User: This site poses a mixed chemical problem. Aromatic and greasy side chains sit beside acidic and basic ones, so a binder has to cover the first without stranding the second. The target is a DUF924 domain-containing protein from Pseudomonadota, and the binder is a 66-residue minibinder with three helices.
Target sequence: MIDHPLVENILTFWFTSPTSKTYGKRQPMWFNSTPKIDQEIKLRYEKILEEAKKGSFENLQETPEGILALILLFDQFPRNMFRDSDKAYQTDDKARNLAQKAIDLRFDQKLPIFMRPFIYLPFEHSENLKDQEKSVALFETLGDEQSFSYATLHQDVIKRFGRFPFRNKSLHRVSTEAEIAFMKEPRMF
Starting binder: MPLDYMSRRQRRRLRKFLRRLKRMSDSDPEAQDILAGFRFFGDGFDVNRRALIRMVERVLRDYPVE

This is the structural model for those sequences.
């Protein structure tokens, strides 16, 4: 049972209502983000994100649903709201800390399997090689070959470059010749 | 180099994924589902099946079984 209006709001938005025909299914907005969807996420959650950055809503991390909602707020939603900006990555550390807490408390195990990738994504999004190792191990537990393969590909990029080259522009980082050559291939992340 | 190695289980699962990708045509609905999964995380844009195959092959070649 979800006890907090914000948690219910975030999870219903991202996963639809438990009574919806689309509950448990992949949602179009997860993979076909449009300017309209990005703008809706910004309208809904930008102010809430700023308050959460100041320490509001920390008590939500005390439940599996609440910690997932906070992870979405700090990891996923900034990527929608702040495309091509360093602001997209600003709260990645907070999201990773919550993800680690969720795993330590086994909160991920109390959530439906289709929600668990969003708990683990903060590690996949990290430019730290040890976090990538955690990501691969965690996605391996889901039994889904696609998501496991995505995790191994992210790990490979970090092993090769120590960072995600396609973020260089947003983070004002000068690309190496090897990174420039890599970025001539279709962007995957 | 523990960070440079892939376990036997991990390698086997990645090879299985690679074989699935190679058997598909670009127009296969399953291929479209797989590519949509990459866009799933908000960072993947210009993913295509051939580029994905090349990347998986690189991982399998460059990271021996631990």
């Amino acid at each position: 049972m979800i006890d907090h209006p914000l948690v219910e709001n975030i999870l219903t938005f991202w996963f639809t209502s438990p009574t919806s025909k689309t509950y448990g299914k992949r949602q179009p907005m997860w993979f076909n983000s449009t300017p309209k969807i990005d703008q809706e996420i910004k309208l809904r959650y930008e102010k809430i994100l700023e308050e959460a950055k100041k320490g509001s809503f920390e008590n939500l991390q005390e439940t599996p649903e609440g910690i997932l909602a906070l992870i979405l707020l700090f990891d996923q939603f900034p990527r929608n709201m702040f495309r091509d900006s360093d602001k997209a990555y600003q709260t990645d550390d907070k999201a990773r800390n919550l993800a680690q807490k969720a795993i330590d408390l086994r909160f991920d195990q109390k959530l439906p399997i289709f929600m668990r990738p969003f708990i683990y994504l903060p590690f996949e999004h990290s430019e730290n090689l040890k976090d990538q190792e955690k990501s691969v191990a965690l996605f391996e537990t889901l039994g889904d070959e696609q998501s496991f393969s995505y995790a191994t590909l992210h790990q490979d990029v970090i092993k090769r470059f120590g960072r995600f080259p396609f973020r260089n522009k947003s983070l004002h980082r000068v690309s190496t010749e090897a990174e420039i050559a890599f970025m001539k291939e279709p962007r995957m992340f | 180099m523990p960070l440079d190695y892939m376990s036997r289980r991990q390698r086997r699962r990645l090879r299985k994924f690679l074989r699935r990708l190679k058997r598909m045509s670009d127009s296969d609905p399953e291929a479209q589902d797989i590519l949509a999964g990459f866009r799933f995380f908000g960072d993947g844009f210009d993913v295509n099946r051939r580029a994905l195959i090349r990347m998986v092959e690189r991982v399998l070649r460059d990271y021996p079984v631990e």
What does the binder already do there?

Expert: On the target, W30, F31, F118, F148, Y150 and L153 are the greasy part; E140, E145, E185 and D156 carry negative charge, and R26, R79, K159 and R160 positive. In the starting model, binder F38, F40 and F41 on helix 2 cover much of the greasy part. Binder R13 on helix 1 pairs with E145, D43 in the loop after helix 2 pairs with R79, and R58 on helix 3 pairs with D156. All of this is modelled: the structures, and the verdicts on whether a mutation helps, hurts or leaves binding alone, come from computation, not from the bench. The starting design is the first reference.

User: Tell me whether L3→D + D43→L + V59→Y affects how the binder is predicted to bind. L3 is in the N-terminal loop, D43 in the loop after helix 2, and V59 on helix 3.

Expert: It doesn't appear to; predicted binding is about level, and the reference stays. D43 gives up its salt bridge with target R79, and L43 packs on H154 and F164 instead. Y59 keeps V59's contact with D156 and adds T152 and a hydrogen bond to Q155. Position 3 has no steady contact either way. Perhaps the new contacts offset the lost charge pair, but the three changes can't be separated.

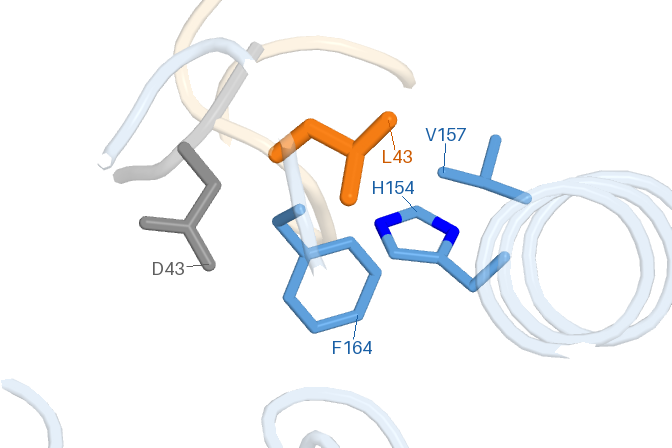
D43→L, with the old binder laid onto the new pose: old side chain gray, new one orange, target H154, V157 and F164 blue. Here and below, any dashes link polar atoms that lie close in one sampled model; the text counts only contacts that most of the models share.

User: Does F17→H, on helix 1, reduce the binder's predicted affinity for the target?

Expert: No, computed affinity seems steady, and the reference doesn't change. F17 packs on target Q146 and S149. H17 touches the same two residues and adds a hydrogen bond to S149. Histidine is also a flat ring but more polar, which probably suits these polar neighbors well enough to make up for the lost greasiness.

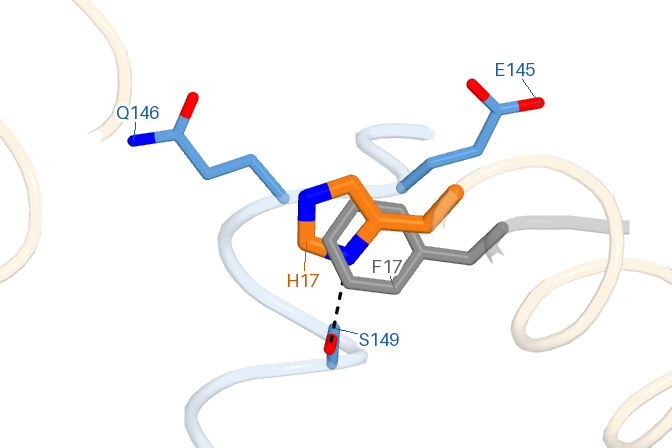
F17→H beside target E145, Q146 and S149.

User: Does the L52→R variant, changed on helix 3, lose predicted affinity for the target?

Expert: Yes, a plain loss is predicted, so L52 stays. It makes only slight contact with target L153 and M188, and the model can't place the R52 variant reliably, so there are no new contacts to compare. A likely reason is that a long, charged side chain is a poor swap for leucine beside two greasy residues.

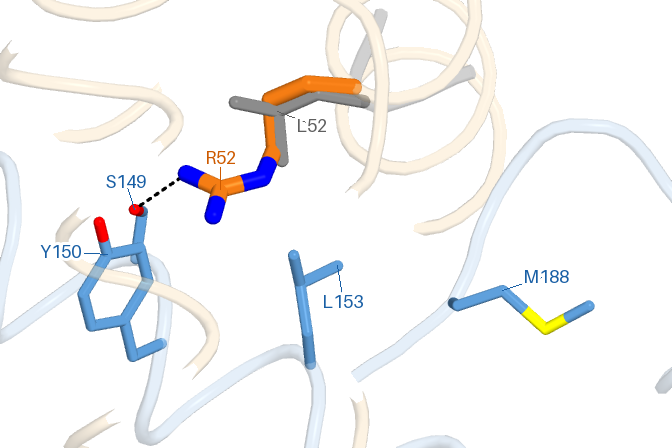
L52→R near target S149, Y150, L153 and M188.

User: Tell me whether R20→E + A51→R + R58→F affects predicted binding. R20 is on helix 1, the other two on helix 3.

Expert: It seems to: predicted binding weakens greatly, and the reference is kept. R20 lies near target E145 and Q146, A51 packs on P186, and R58 pairs with D156 while sitting close to the like-charged R160. The variant has no dependable modelled pose. Putting E20 near E145 sets two negative charges close together, a plausible cost, though the blame can't be divided among the three.

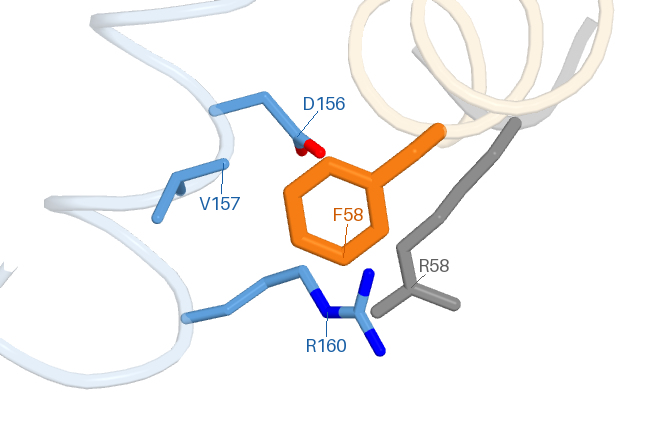
R58→F, laid onto the earlier design's pose, with target D156, V157 and R160.

User: Does L3→D + Q10→Y + V59→E reduce predicted affinity? Q10 is on helix 1.

Expert: Yes, affinity seems to fall sharply in the prediction, and the reference stands. Q10 hydrogen-bonds to target E140 and packs on it and F148; V59 packs on D156; L3 has no steady contact. The variant's placement is too uncertain to read contacts from. E59 would bring a negative charge towards D156, which may hurt, but Q10→Y could matter just as much.

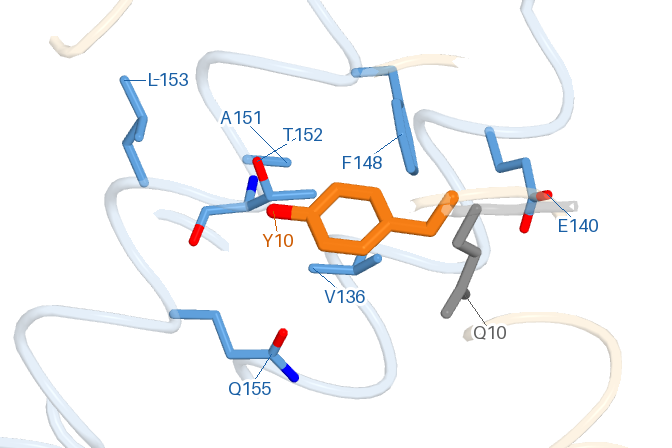
Q10→Y, laid onto the earlier design's pose, among target V136, E140, F148, A151, T152, L153 and Q155.

User: Does the L14→V + A36→V + L52→Y variant lose predicted affinity? These sit on helices 1, 2 and 3 in turn.

Expert: Yes, much of it is lost in the prediction, and none of the three is carried forward. L14 packs on target S149, A36 on F31, and L52 lightly on L153 and M188. All three replacements are uncharged, so charge isn't the issue. With no trustworthy pose for the variant, the contacts don't show which change does the harm.

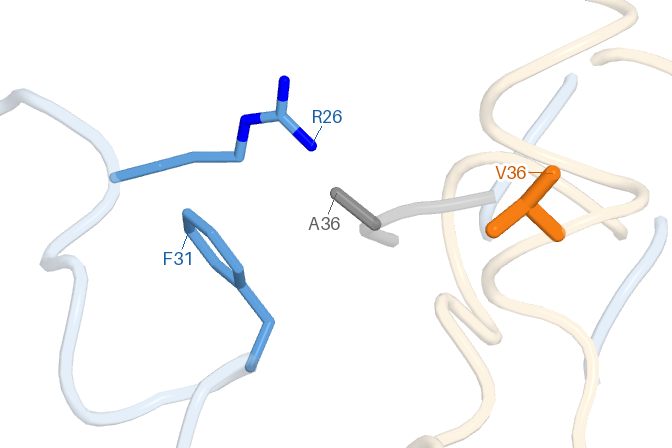
A36→V, laid onto the earlier design's pose, with target R26 and F31.

User: Tell me whether F17→Y + D46→E + R58→G affects predicted binding. D46 is in the loop before helix 3.

Expert: It seems to: binding is predicted to weaken by a wide margin, so the reference holds. F17 packs on target Q146 and S149, and D46 packs on P186 and shares a backbone-to-backbone hydrogen bond with R187. R58→G removes a whole side chain, and with it the salt bridge to D156. That may contribute, but the model settles on no clear pose, and the other two changes remain suspects.

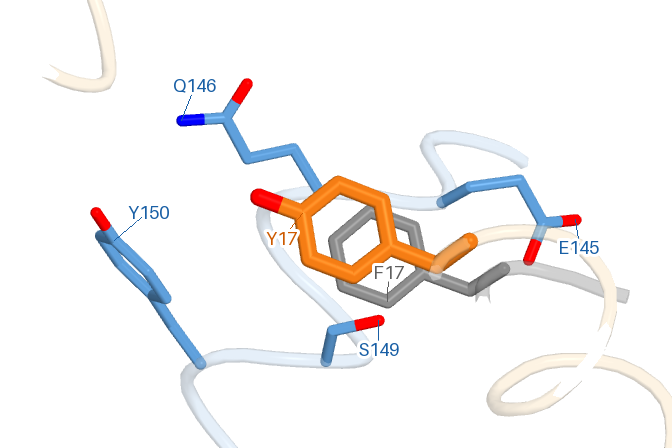
F17→Y beside target E145, Q146, S149 and Y150.

User: Does L3→H + F17→S + G42→Y reduce predicted affinity? G42 is at the end of helix 2.

Expert: Yes, computed affinity drops heavily, and the reference is unchanged. F17 is the only one of the three with steady target contacts, on Q146 and S149. Serine is far smaller than phenylalanine and probably covers less there. Y42 is also a large addition where glycine has no side chain, and the variant's uncertain pose can't tell the two effects apart.

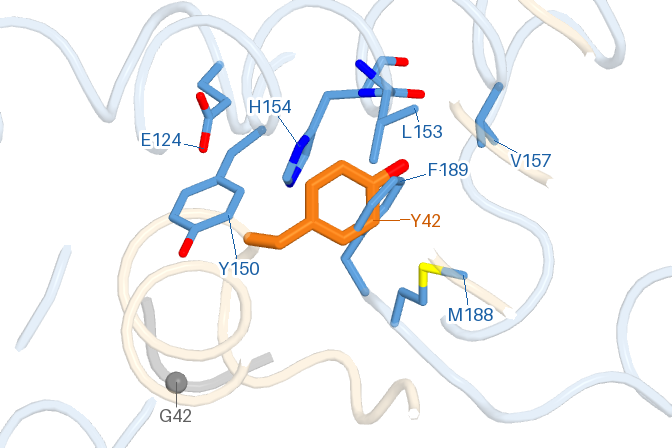
G42→Y, laid onto the earlier design's pose, near target E124, Y150, L153, H154, V157, M188 and F189.

User: Does the R13→F variant, changed on helix 1, lose predicted affinity for the target?

Expert: No, it gains a great deal in the prediction, and R13→F becomes part of the new reference. R13 has a salt bridge with target E145, a side-chain hydrogen bond to the backbone of E140, and packing on E145 and F148. F13 keeps only the packing. The likely benefit is an aromatic ring against F148, worth more here than the charge pair. Around it, R9 now packs on E140 and Q10 on V136, while D33 loses its salt bridge with R26.

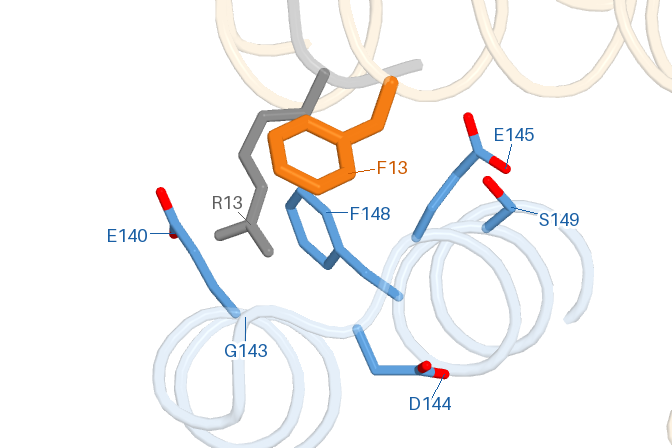
R13→F among target E140, G143, D144, E145, F148 and S149.

User: With F13 in place, tell me whether Q10→L + K16→H + F45→I affects predicted binding. Q10 and K16 are on helix 1, F45 in the loop before helix 3.

Expert: It seems to: a large weakening is predicted, and the reference stays. In the F13 model, Q10 hydrogen-bonds to target T152 and Q155 and packs on V136, F148 and T152. L10 keeps F148 and T152 but can't make those hydrogen bonds, a probable part of the cost. K16's slight touch on E145 disappears, while I45 still packs on F166. The three aren't tested apart.

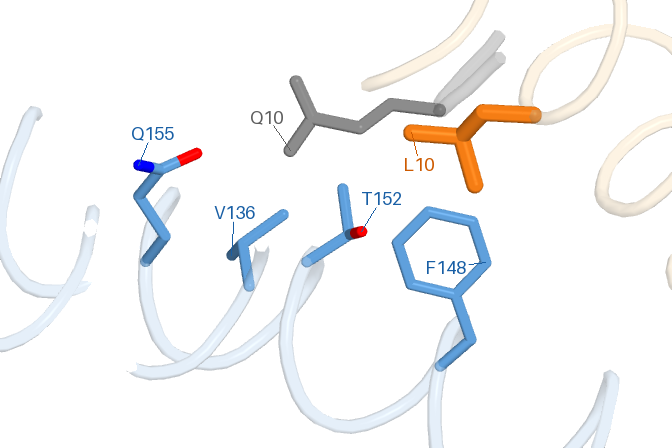
Q10→L with target V136, F148, T152 and Q155.

User: Does L3→I + M6→Y + F41→W reduce predicted affinity? The first two are in the N-terminal loop, F41 on helix 2.

Expert: Yes, by a large margin in the prediction, so the reference is kept. F41 packs on target L121 and Y150; W41 only grazes F31. I3 loses L3's packing on K159 and R160. Y6 does gain packing on T152 and D156 and a hydrogen bond to D156, but D62 loses its salt bridge with R160. Tryptophan's extra bulk may not fit where F41 sits, though the round doesn't isolate it.

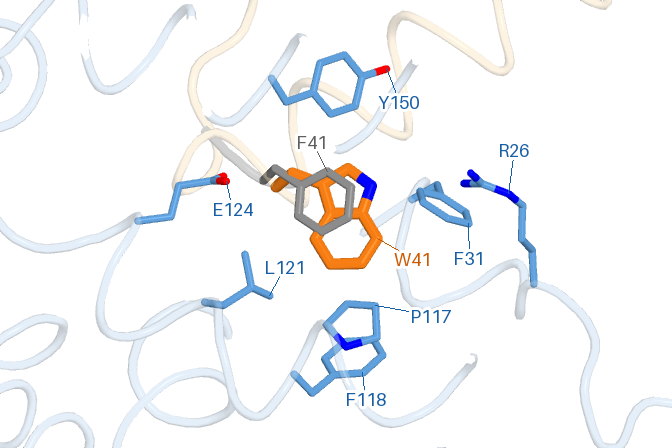
F41→W near target R26, F31, P117, F118, L121, E124 and Y150.

User: Does the L35→V + F45→M + R58→I variant lose predicted affinity? L35 is on helix 2.

Expert: No, predicted affinity is roughly preserved, and the reference doesn't move. F45 packs on target F166, and M45 reaches F166, H154, V157 and F164. R58 now packs on R160 with like charges close together; I58 removes that clash of charge but makes only light contact. L35 has no steady target contact before or after. Methionine is greasy too, which probably helps it stand in for F45.

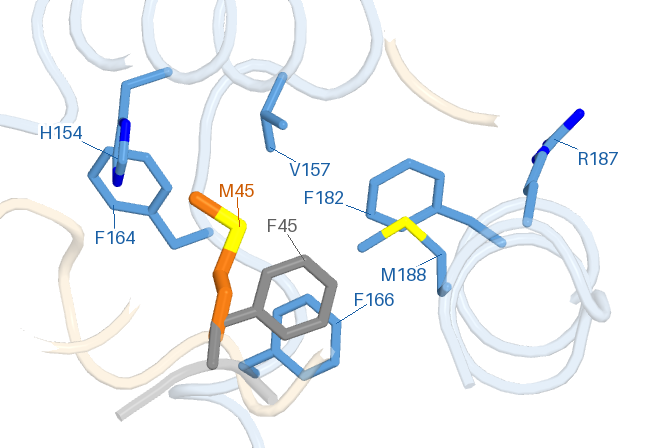
F45→M among target H154, V157, F164, F166, F182, R187 and M188.

User: Tell me whether N48→P, in the loop leading to helix 3, affects predicted binding.

Expert: It doesn't appear to; the prediction is about even, and N48 remains in the reference. N48 lightly touches target P186 and M188, and P48 lightly touches P186 alone. So little contact is at stake that a small effect is unsurprising.

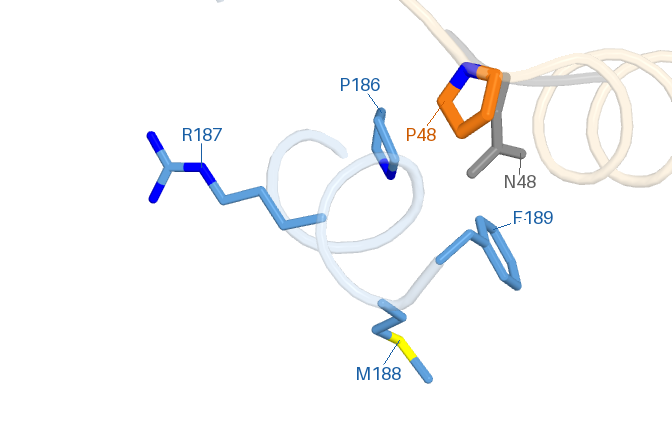
N48→P beside target P186, R187, M188 and F189.

User: Does F13→E + L14→K + D62→G reduce predicted affinity? F13 and L14 are on helix 1, D62 on helix 3.

Expert: Yes, computed affinity falls steeply, and the reference stands. F13 packs on target E145 and F148, L14 on S149, T152 and L153, and D62 has a salt bridge with R160. The variant gets no reliable pose. On charge alone the set looks poor: E13 would face E145, and G62 can't pair with R160. How much each one costs is unknown.

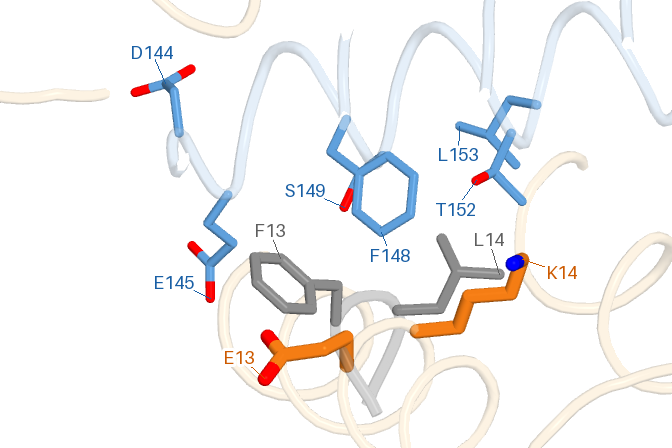
L14→K and F13→E, laid onto the earlier design's pose, with target D144, E145, F148, S149, T152 and L153.

User: Does the R9→N + G37→Q + F38→M variant lose predicted affinity? R9 is on helix 1, the others on helix 2.

Expert: No, it is predicted to hold about steady, and the reference is retained. R9's salt bridge with target E140 goes, but N9 hydrogen-bonds to E140 and also packs on F148. Q37 gains hydrogen bonds to R26 and Q146. M38 keeps Y150 but drops F38's contact with L153. The new polar contacts may balance those losses, though only the sum is seen.

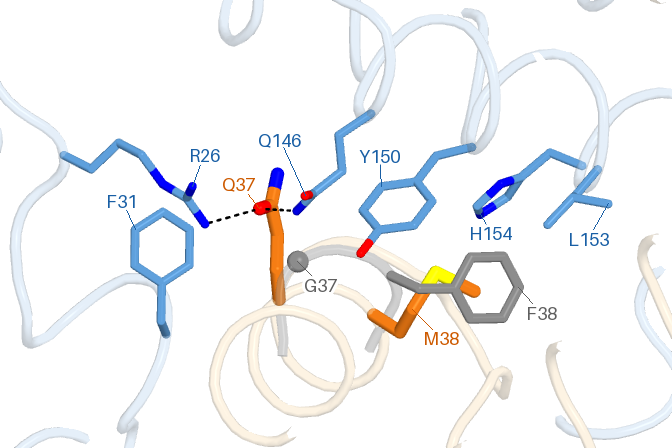
G37→Q and F38→M with target R26, F31, Q146, Y150, L153 and H154.

User: Tell me whether G42→S + R50→A + A51→G affects predicted binding. G42 ends helix 2; R50 and A51 are on helix 3.

Expert: It seems to: binding is predicted to improve clearly, and all three join F13 in the new reference. S42 hydrogen-bonds to target H154 and packs on F166, where G42 makes only faint contact. Position 50 has no steady contact before or after, and G51 loosens A51's packing on P186. Serine's small polar side chain is the most visible candidate for the gain, but the three arrive together. F45 also picks up M183 and P186.

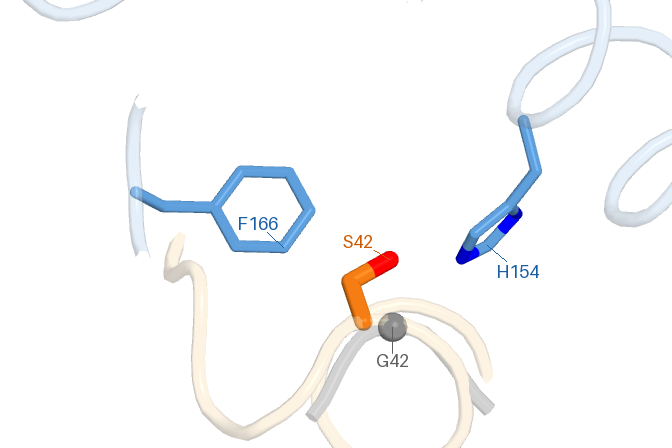
G42→S with target H154 and F166.

User: Does K16→R, on helix 1, reduce predicted affinity?

Expert: No, predicted affinity seems steady, so K16 stays in the reference. Both side chains only brush target E145. Both are also positively charged, so the swap probably changes little in that weak contact.

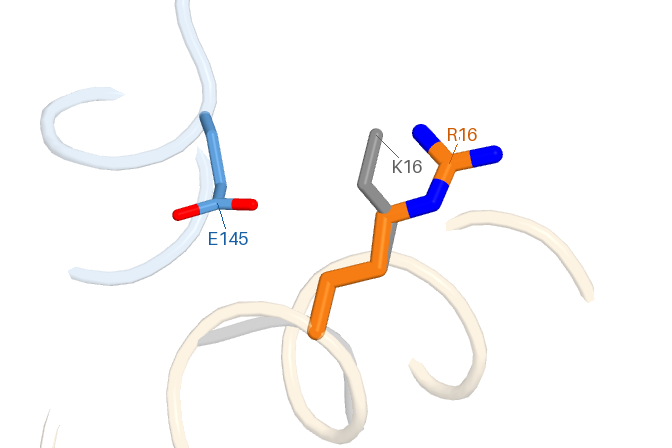
K16→R beside target E145.

User: Does the R58→H variant, changed on helix 3, lose predicted affinity?

Expert: Yes, a plain loss is predicted, and R58 is kept. H58 still packs on target R160 and even gains a hydrogen bond to it. Elsewhere, though, L3 lets go of K159 and R160, and D4 loses its salt bridge with K159. Those lost loop contacts may explain the drop, but why this mutation disturbs them isn't clear.

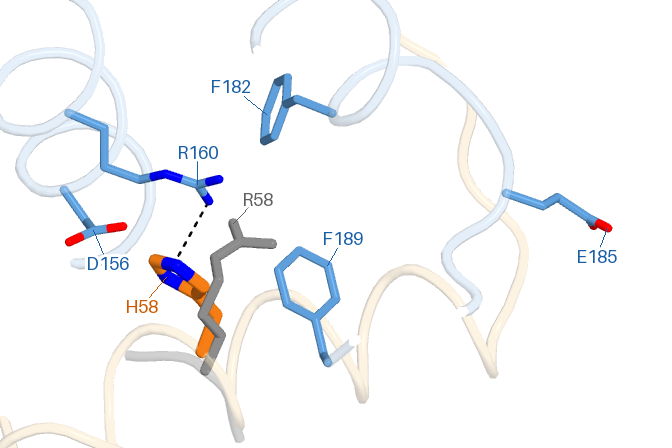
R58→H near target D156, R160, F182, E185 and F189.

User: Which design comes out on top, and what does this target want from a binder?

Expert: The best prediction belongs to the reference with R13→F, G42→S, R50→A and A51→G, computed to bind far better than the start.
Final binder: MPLDYMSRRQRRFLRKFLRRLKRMSDSDPEAQDILAGFRFFSDGFDVNRAGLIRMVERVLRDYPVE

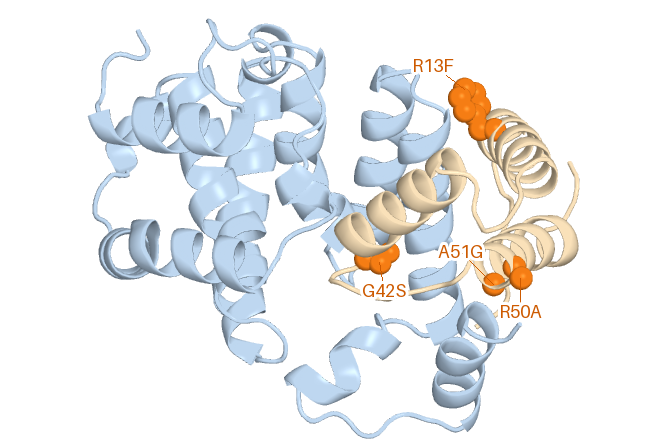
The whole final complex, target pale blue and binder pale orange, with the side chains that differ from the start as orange spheres.

Three parts of the binder carry the modelled interface. On helix 1, the predictions favor an aromatic side chain at 13, packed on target F148 and E145; this is the clearest lesson, because R13→F is tested alone. Glutamate there appears only in a failed group. Position 17 accepts phenylalanine or histidine, while Q10 bonds with T152 and Q155, and both groups that replace it do badly.

On helix 2, F38, F40 and F41 cover the greasy patch around W30, F31, F118, L121 and Y150. Methionine at 38 is tolerated in company, but tryptophan at 41 sits in a failed group. At 42 a small polar serine looks promising, and tyrosine doesn't, though neither is isolated.

On helix 3, leucine suits 52 and arginine doesn't. Position 58 is less simple: histidine alone is worse, yet isoleucine passes in a group. D62 pairs with R160 and is best left acidic, though its only replacement comes in a failed group. In the loop between helices 2 and 3, D43 meets R79 and R167, and F45 covers F166, F182 and M183; leucine and methionine, respectively, are tolerated there in groups.

Above all, the predictions favor greasy side chains over the aromatic patch, acids opposite R79, R160 and K159, and no new negative charge near E145 or D156. A salt bridge isn't always worth keeping: at position 13, giving one up for a ring goes with the largest predicted gain.